Side-chain swaps in a minibinder against a bacterial DUF6471 protein

The starting design was a 75-residue minibinder with no confidently predicted position on its target, a bacterial DUF6471 domain-containing protein. The target sequence used may be just one domain of that protein. All structures here, and every gain or loss in binding, came from computation and were not checked by experiment.

Target: MKTKARQFIKSELAKQDINYVKLSKLMIDKGYNENPDTIRTKIHRGSFSFAFLLEVCDSLNINIVCLEKL

Starting design: GVSVSVRSLRRFVRRNPRAFDRLFRRRGLRAALRVVAELYARAIERARRRGRPGRPEDPMVDEVLAAIDAVEELQ

A model of the two together, with the target as the first chain:
Amino acid sequence: MKTKARQFIKSELAKQDINYVKLSKLMIDKGYNENPDTIRTKIHRGSFSFAFLLEVCDSLNINIVCLEKL
Amino acid sequence: GVSVSVRSLRRFVRRNPRAFDRLFRRRGLRAALRVVAELYARAIERARRRGRPGRPEDPMVDEVLAAIDAVEELQ
């Protein structure tokens, strides 16, 4: 469900002390075009694709073991 | 479970983006992860059998669709 995916992203950001501005910078550095306002909207509404979730995980250096804990 | 980098899974999903996004939207994160992780595990095993461990081959389209259908039928 998108609720668990949203909570997963929020939990990882809190664990790494990363706000949406920092996340945007990390994503841009990886070649993903995401500004902080777009990220906020996608995460809060749960309107993101599976590809977006994986791009966030890539930018946060999360591996599959963490994803299996969901 | 197999320890797999998110970058490898992202590459896998890019080969079949519509199918995985449809599954994700219809059944959520856990279902999408189950399918992609299982397909990746099969690709790893095929690579090991061919003497190329750590370099998984892309799944066949029919294999992806069959894996998605199997997860959706468990509903």
């Amino acid at each position: 469900m998108k609720t668990k995916a949203r909570q997963f992203i929020k939990s990882e950001l809190a664990k790494q002390d990363i706000n949406y501005v920092k996340l945007s910078k990390l994503m841009i550095d990886k070649g993903y075009n995401e500004n902080p306002d777009t990220i906020r909207t996608k995460i809060h509404r749960g309107s993101f694709s599976f590809a977006f979730l994986l791009e966030v995980c890539d930018s946060l250096n999360i591996n599959i073991v963490c994803l299996e804990k969901l | 479970g197999v320890s797999v980098s998110v970058r490898s899974l992202r590459r896998f999903v890019r080969r079949n983006p519509r199918a995985f996004d449809r599954l994700f939207r219809r059944r959520g994160l856990r279902a999408a992860l189950r399918v992609v992780a299982e397909l990746y595990a099969r690709a790893i095993e095929r690579a090991r059998r061919r003497g190329r461990p750590g370099r998984p081959e892309d799944p066949m389209v029919d294999e992806v669709l069959a894996a998605i259908d199997a997860v959706e039928e468990l509903q």

Each mutant was built from and compared with the best design up to that point, called the parent sequence. Residues belong to the binder unless marked as the target's.

Mutant 1. The swap F24L, in the second helix, made predicted binding much stronger. With phenylalanine the binder had no reliable placement, whereas leucine settled against the target's M1, F50 and L53. The smaller, more flexible side chain probably fitted this nonpolar patch better than a rigid ring. This mutant became the parent sequence.

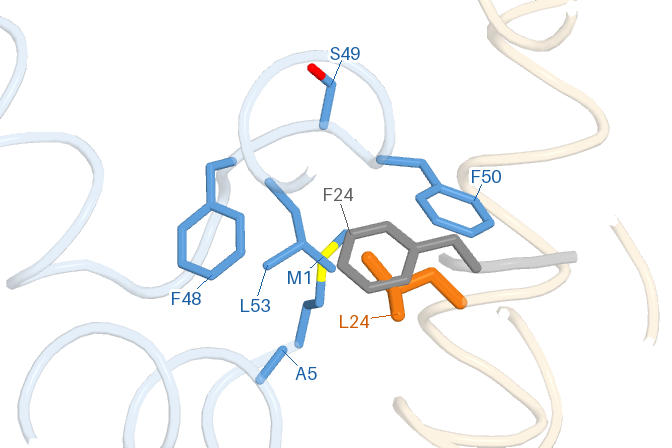
F24L near the target's M1, F50 and L53, with the old side chain in gray, the new one in orange and target residues in blue. These views use one predicted model apiece and draw its polar contacts as dashes; the text goes by what most predictions agree on, which may be fewer bonds.

Mutant 2. With V4N, D21N and L29A together, predicted binding was much weaker and no dependable pose remained. V4 had made no lasting contact, but D21 had rested on the target's S49 and hydrogen-bonded to the backbone of target F50, while L29 in the third helix had touched target F8. Losing the aspartate's charge or the leucine's bulk could have mattered, but the effects could not be separated.

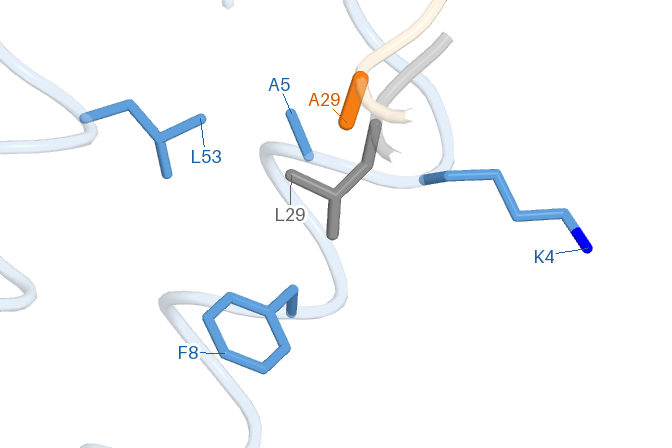
L29A laid onto the earlier pose, near the target's K4, A5, F8 and L53.

Mutant 3. D21V alone weakened predicted binding sharply, again leaving the binder's position uncertain. Target F50 lies at the start of a helix, where exposed backbone NH groups suit a negatively charged acceptor such as aspartate. A valine side chain cannot form that hydrogen bond, which suggested that D21 was a polar anchor. The parent sequence was kept.

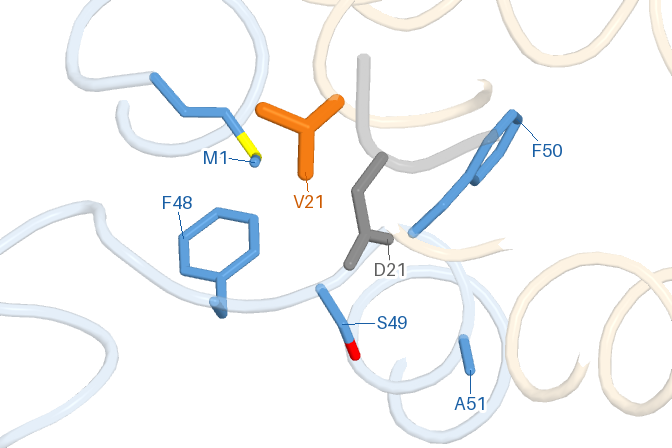
D21V laid onto the earlier pose, beside the target's S49, F50 and A51.

Mutant 4. R25E, in the second helix, left predicted binding essentially unchanged. The arginine had only grazed target M1, while the glutamate formed a salt bridge with target K2. Elsewhere, L24 traded target M1 for target K2, and R14 left target A51. The new charge pair brought no net benefit, perhaps because exposed salt bridges compete with water, and the swap was not adopted here.

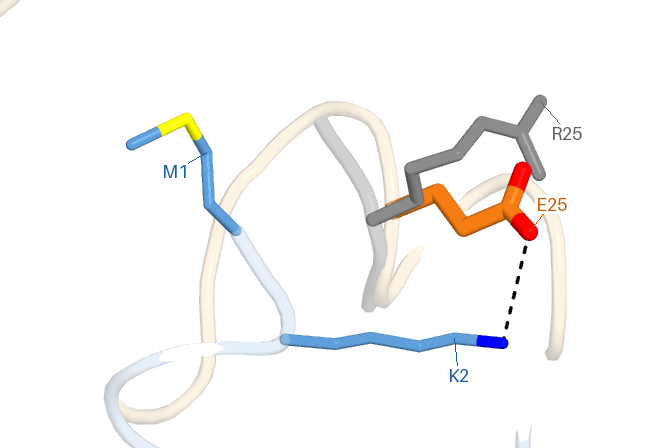
R25E beside the target's M1 and K2.

Mutant 5. Combining V2N, R10L and R25E gave stronger predicted binding. The pose shifted, and the backbones of N2, V4 and V6 formed hydrogen bonds with those of the target's L67, V65 and N63, respectively, pairing the binder's N-terminal segment with the target's strand. In the first helix, L10 kept the arginine's contacts with the target's Y32, L54 and E55 but gave up the salt bridge to the last of these. E25 had no persistent partner, and L29 left target F8. The strand pairing plausibly explained the gain, though no single swap could be credited. All three passed into the parent sequence.

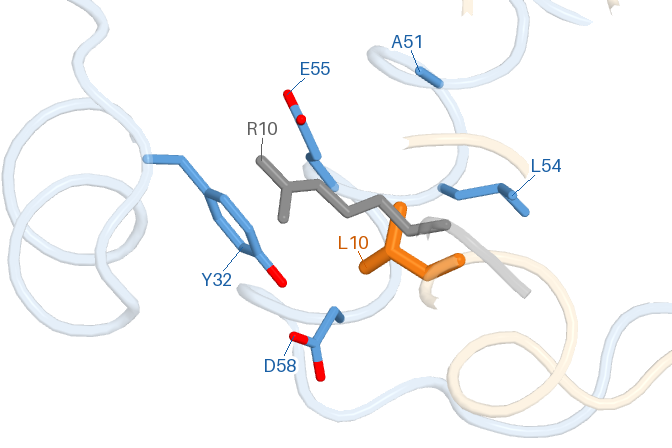
R10L among the target's Y32, A51, L54, E55 and D58.

Mutant 6. Predicted binding stayed about level after S3R. The serine, in the binder's strand, had brushed the target's I64 through L67, and the arginine lay more fully against the target's I64 and C66. This position had room for a long side chain but gained nothing evident from it, so serine stayed.

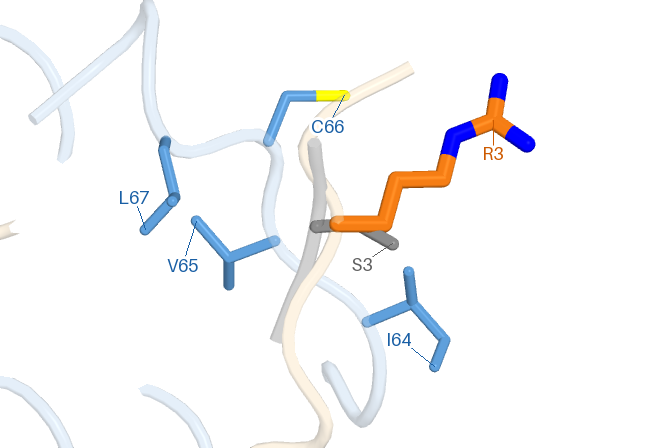
R3, from the swap S3R, alongside the target's I64, V65, C66 and L67.

Mutant 7. The swaps G1S, I44A and A67L strengthened predicted binding. None of the new side chains, at the N-terminus and in the third and fourth helices, touched the target consistently. Instead, V6 gained contact with the target's I64 and V65, and L74 with target L67, while L10 drew away from target E55 and V13 from target L54. The effect was presumably indirect, perhaps through the packing of the binder's own helices. This mutant became the parent sequence.

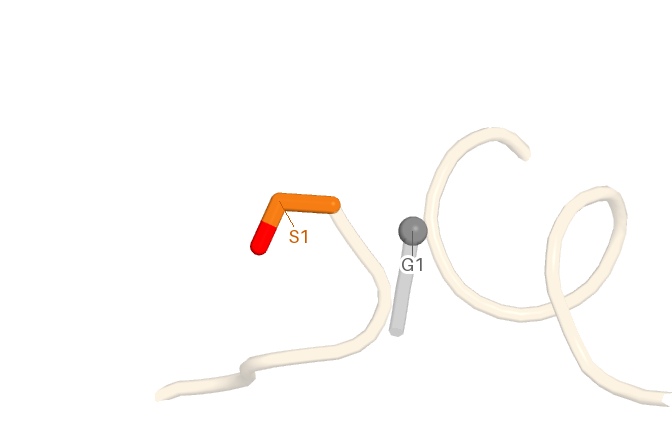
G1S, with no target residue close enough to be drawn.

Mutant 8. Much weaker predicted binding followed N2E, S3T and R7K. Locally little was lost: E2 kept the backbone bond to target L67 and added a hydrogen bond with target E68, T3 leaned on target I64, and K7 preserved the salt bridge with target D58. However, the pose moved, separating V4 from target L67, V6 from target V65 and V13 from target A51. That looser nonpolar fit may have outweighed the additions, and the mutant was dropped.

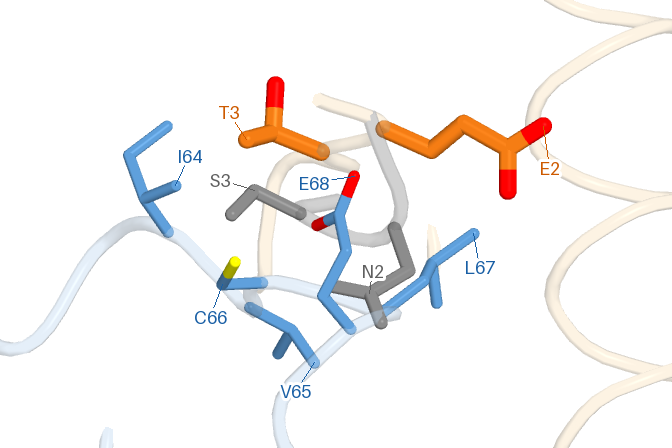
N2E and S3T along the target's I64 through E68.

Mutant 9. For R7K, A70T and L74G, predicted binding fell far below that of the parent sequence. This time K7 scarcely reached target D58, and the salt bridge disappeared. T70 lost the alanine's faint contact with target L67, and glycine removed the side chain with which L74, near the C-terminus, had covered the target's L67 and E68. Either the lost charge pair or the lost leucine could have been costly.

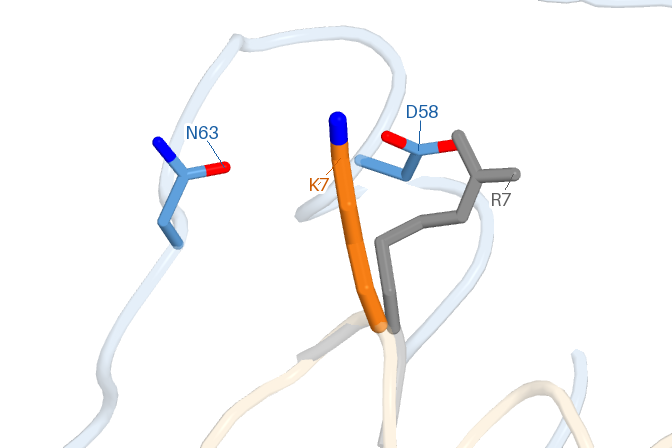
R7K near the target's D58 and N63.

Mutant 10. L9A, L39V and E73R together made predicted binding much weaker. A9 still touched target L54, though with far less nonpolar surface than leucine, and positions 39 and 73 had no stable target contact before or after. V6 came away from target V65, and L74 from the target's L67 and E68. Smaller side chains may have loosened the interface or the binder's core, but the responsible swap was not identified.

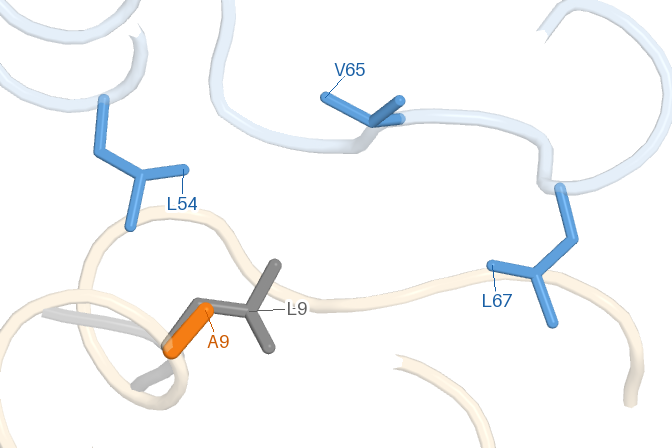
L9A near the target's L54, V65 and L67.

Mutant 11. Predicted binding dropped steeply with L10Q, F20V and L29I, and the binder could no longer be placed with confidence. L10 had rested on target L54, and both F20 and L29 on target F50. Glutamine brought a polar group to a nonpolar contact, while valine and isoleucine branch close to the backbone, which changes their reach and suits helices less well. Any of these could have contributed.

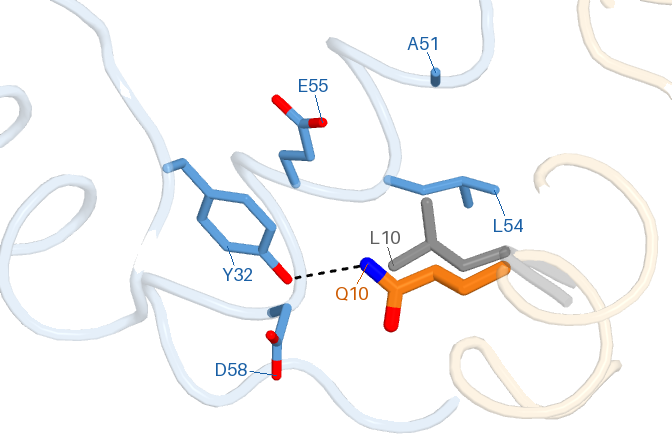
L10Q among the target's Y32, A51, L54, E55 and D58.

Mutant 12. The single swap S3D led to much weaker predicted binding. The aspartate lost the serine's light contact with the target's strand, the pose shifted, and the backbone bonds from N2 to target L67 and from V4 to target V65 broke. Since arginine had been tolerated here, size was an unlikely cause. Aspartate's poor fit to strand geometry, or its negative charge, more probably undid the pairing.

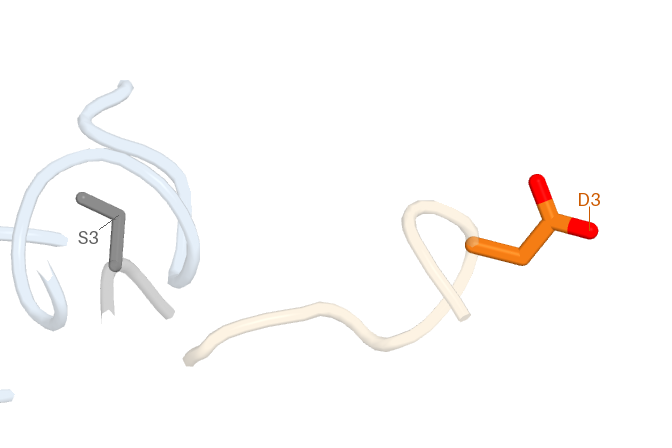
S3D with the old binder laid onto the new pose, and no target residue close enough to be drawn.

Mutant 13. P59V, in a loop, also weakened predicted binding greatly. Neither residue had a lasting target contact, yet V4 lost target L67 and V6 lost the target's I64 and V65. The rigid proline may have helped hold the binder's shape, although the contacts did not reveal how a swap there reached the interface. Proline was retained.

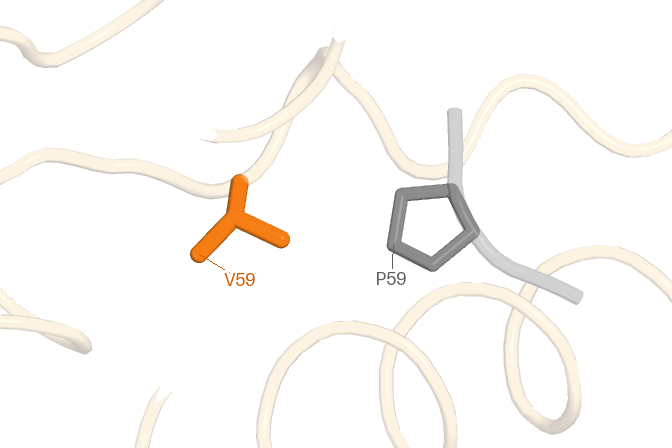
P59V with the old binder laid onto the new pose, and no target residue near enough to appear.

Mutant 14. With R7D, L9F and L74G, predicted binding was far weaker. D7 gave up the salt bridge with target D58, which an aspartate would tend to repel. F9 touched target I64 where the leucine had touched target L54, and G74 made no steady contact. The binder shifted and the backbone bonds of N2 and V4 were lost, so the damage could not be traced to one swap.

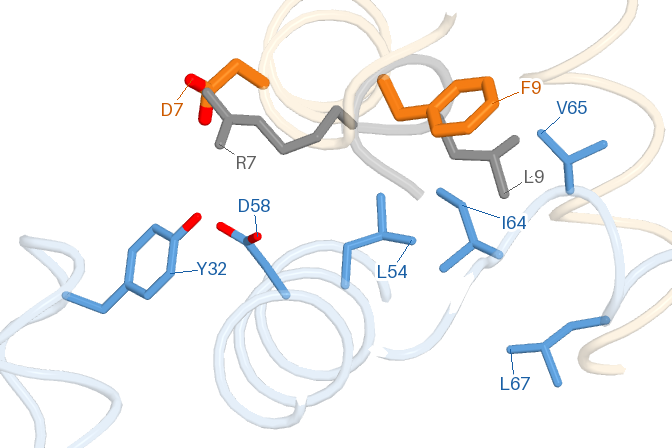
L9F and R7D near the target's L54, D58, I64 and V65.

Mutant 15. V6N, V13A and L33I cut predicted binding severely and left no trustworthy pose. V6 had nestled among the target's L54, C57, D58, N63, I64 and V65, where a polar asparagine would probably be costly to bury. It was the likeliest cause, but V13 had also touched target A51 and L33 target L67, and no swap was tested alone.

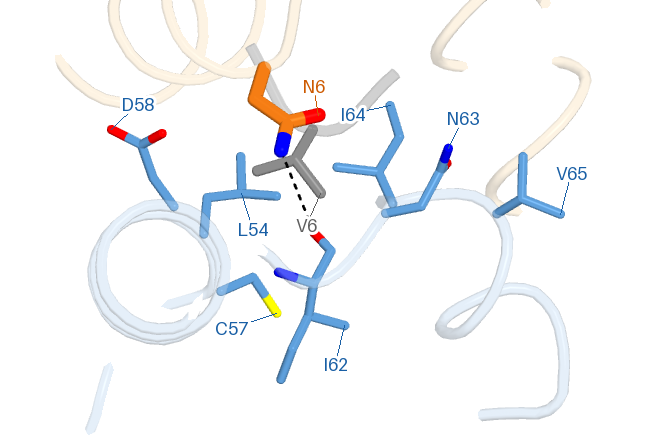
V6N among the target's L54, C57, D58, N63, I64 and V65.

Mutant 16. S5Q, L10V and L33M produced much weaker predicted binding. Q5 lost the serine's slight contact with the target's N63 and I64. V10 reached the target's L54 and E55, M33 extended beyond target L67 to the target's F50, L54 and E68, and R14 gained a salt bridge with target E55. But the pose shifted and the backbone bonds of N2 and V4 broke, which the added contacts apparently could not offset.

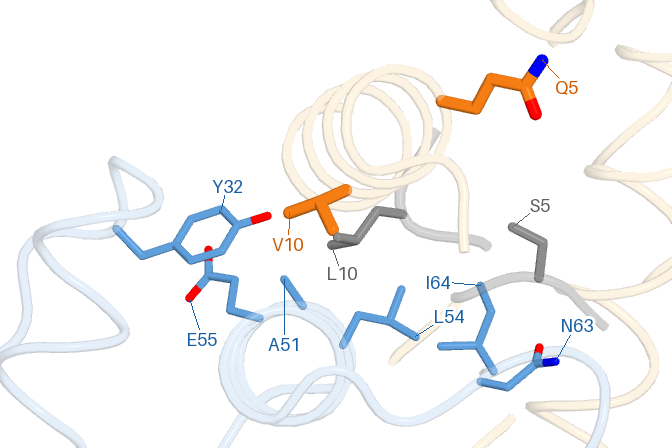
L10V and S5Q near the target's L54, E55, N63 and I64.

The best design was mutant 7, carrying G1S, V2N, R10L, F24L, R25E, I44A and A67L. It had a confidently modelled interface and much stronger predicted binding than the starting design.

Final design: SNSVSVRSLLRFVRRNPRAFDRLLERRGLRAALRVVAELYARAAERARRRGRPGRPEDPMVDEVLALIDAVEELQ

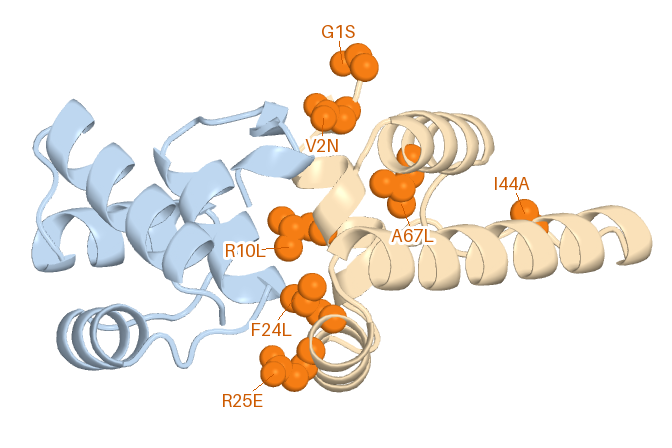
The final complex, with the target in pale blue, the binder in pale orange and side chains that differ from the start as orange spheres.

The predictions favored a binder that paired its backbone, through positions 2, 4 and 6, with the target's N63 to L67 stretch and covered the neighboring nonpolar surface. In the best design, valine at 6 sat between the target's helix and strand, leucines at 9 and 10 met target L54, and V13 met target A51. F20, L24 and L29 surrounded target F50, while V4, L33 and L74 covered target L67. Aspartate at 21 bonded to the backbone of target F50, and arginine at 7 paired with target D58. Single swaps gave the firmest support, favoring leucine over phenylalanine at 24, aspartate over valine at 21, serine or arginine over aspartate at 3, and proline over valine at 59.

The predictions also argued, mostly from combined swaps, against shrinking the nonpolar contact residues, making them polar or removing L74. Extra contacts at the edges, including salt bridges to the target's K2 or E55, gave no sign of helping by themselves. The modelled binding was best served by keeping the strand pairing and the nonpolar fit around it intact.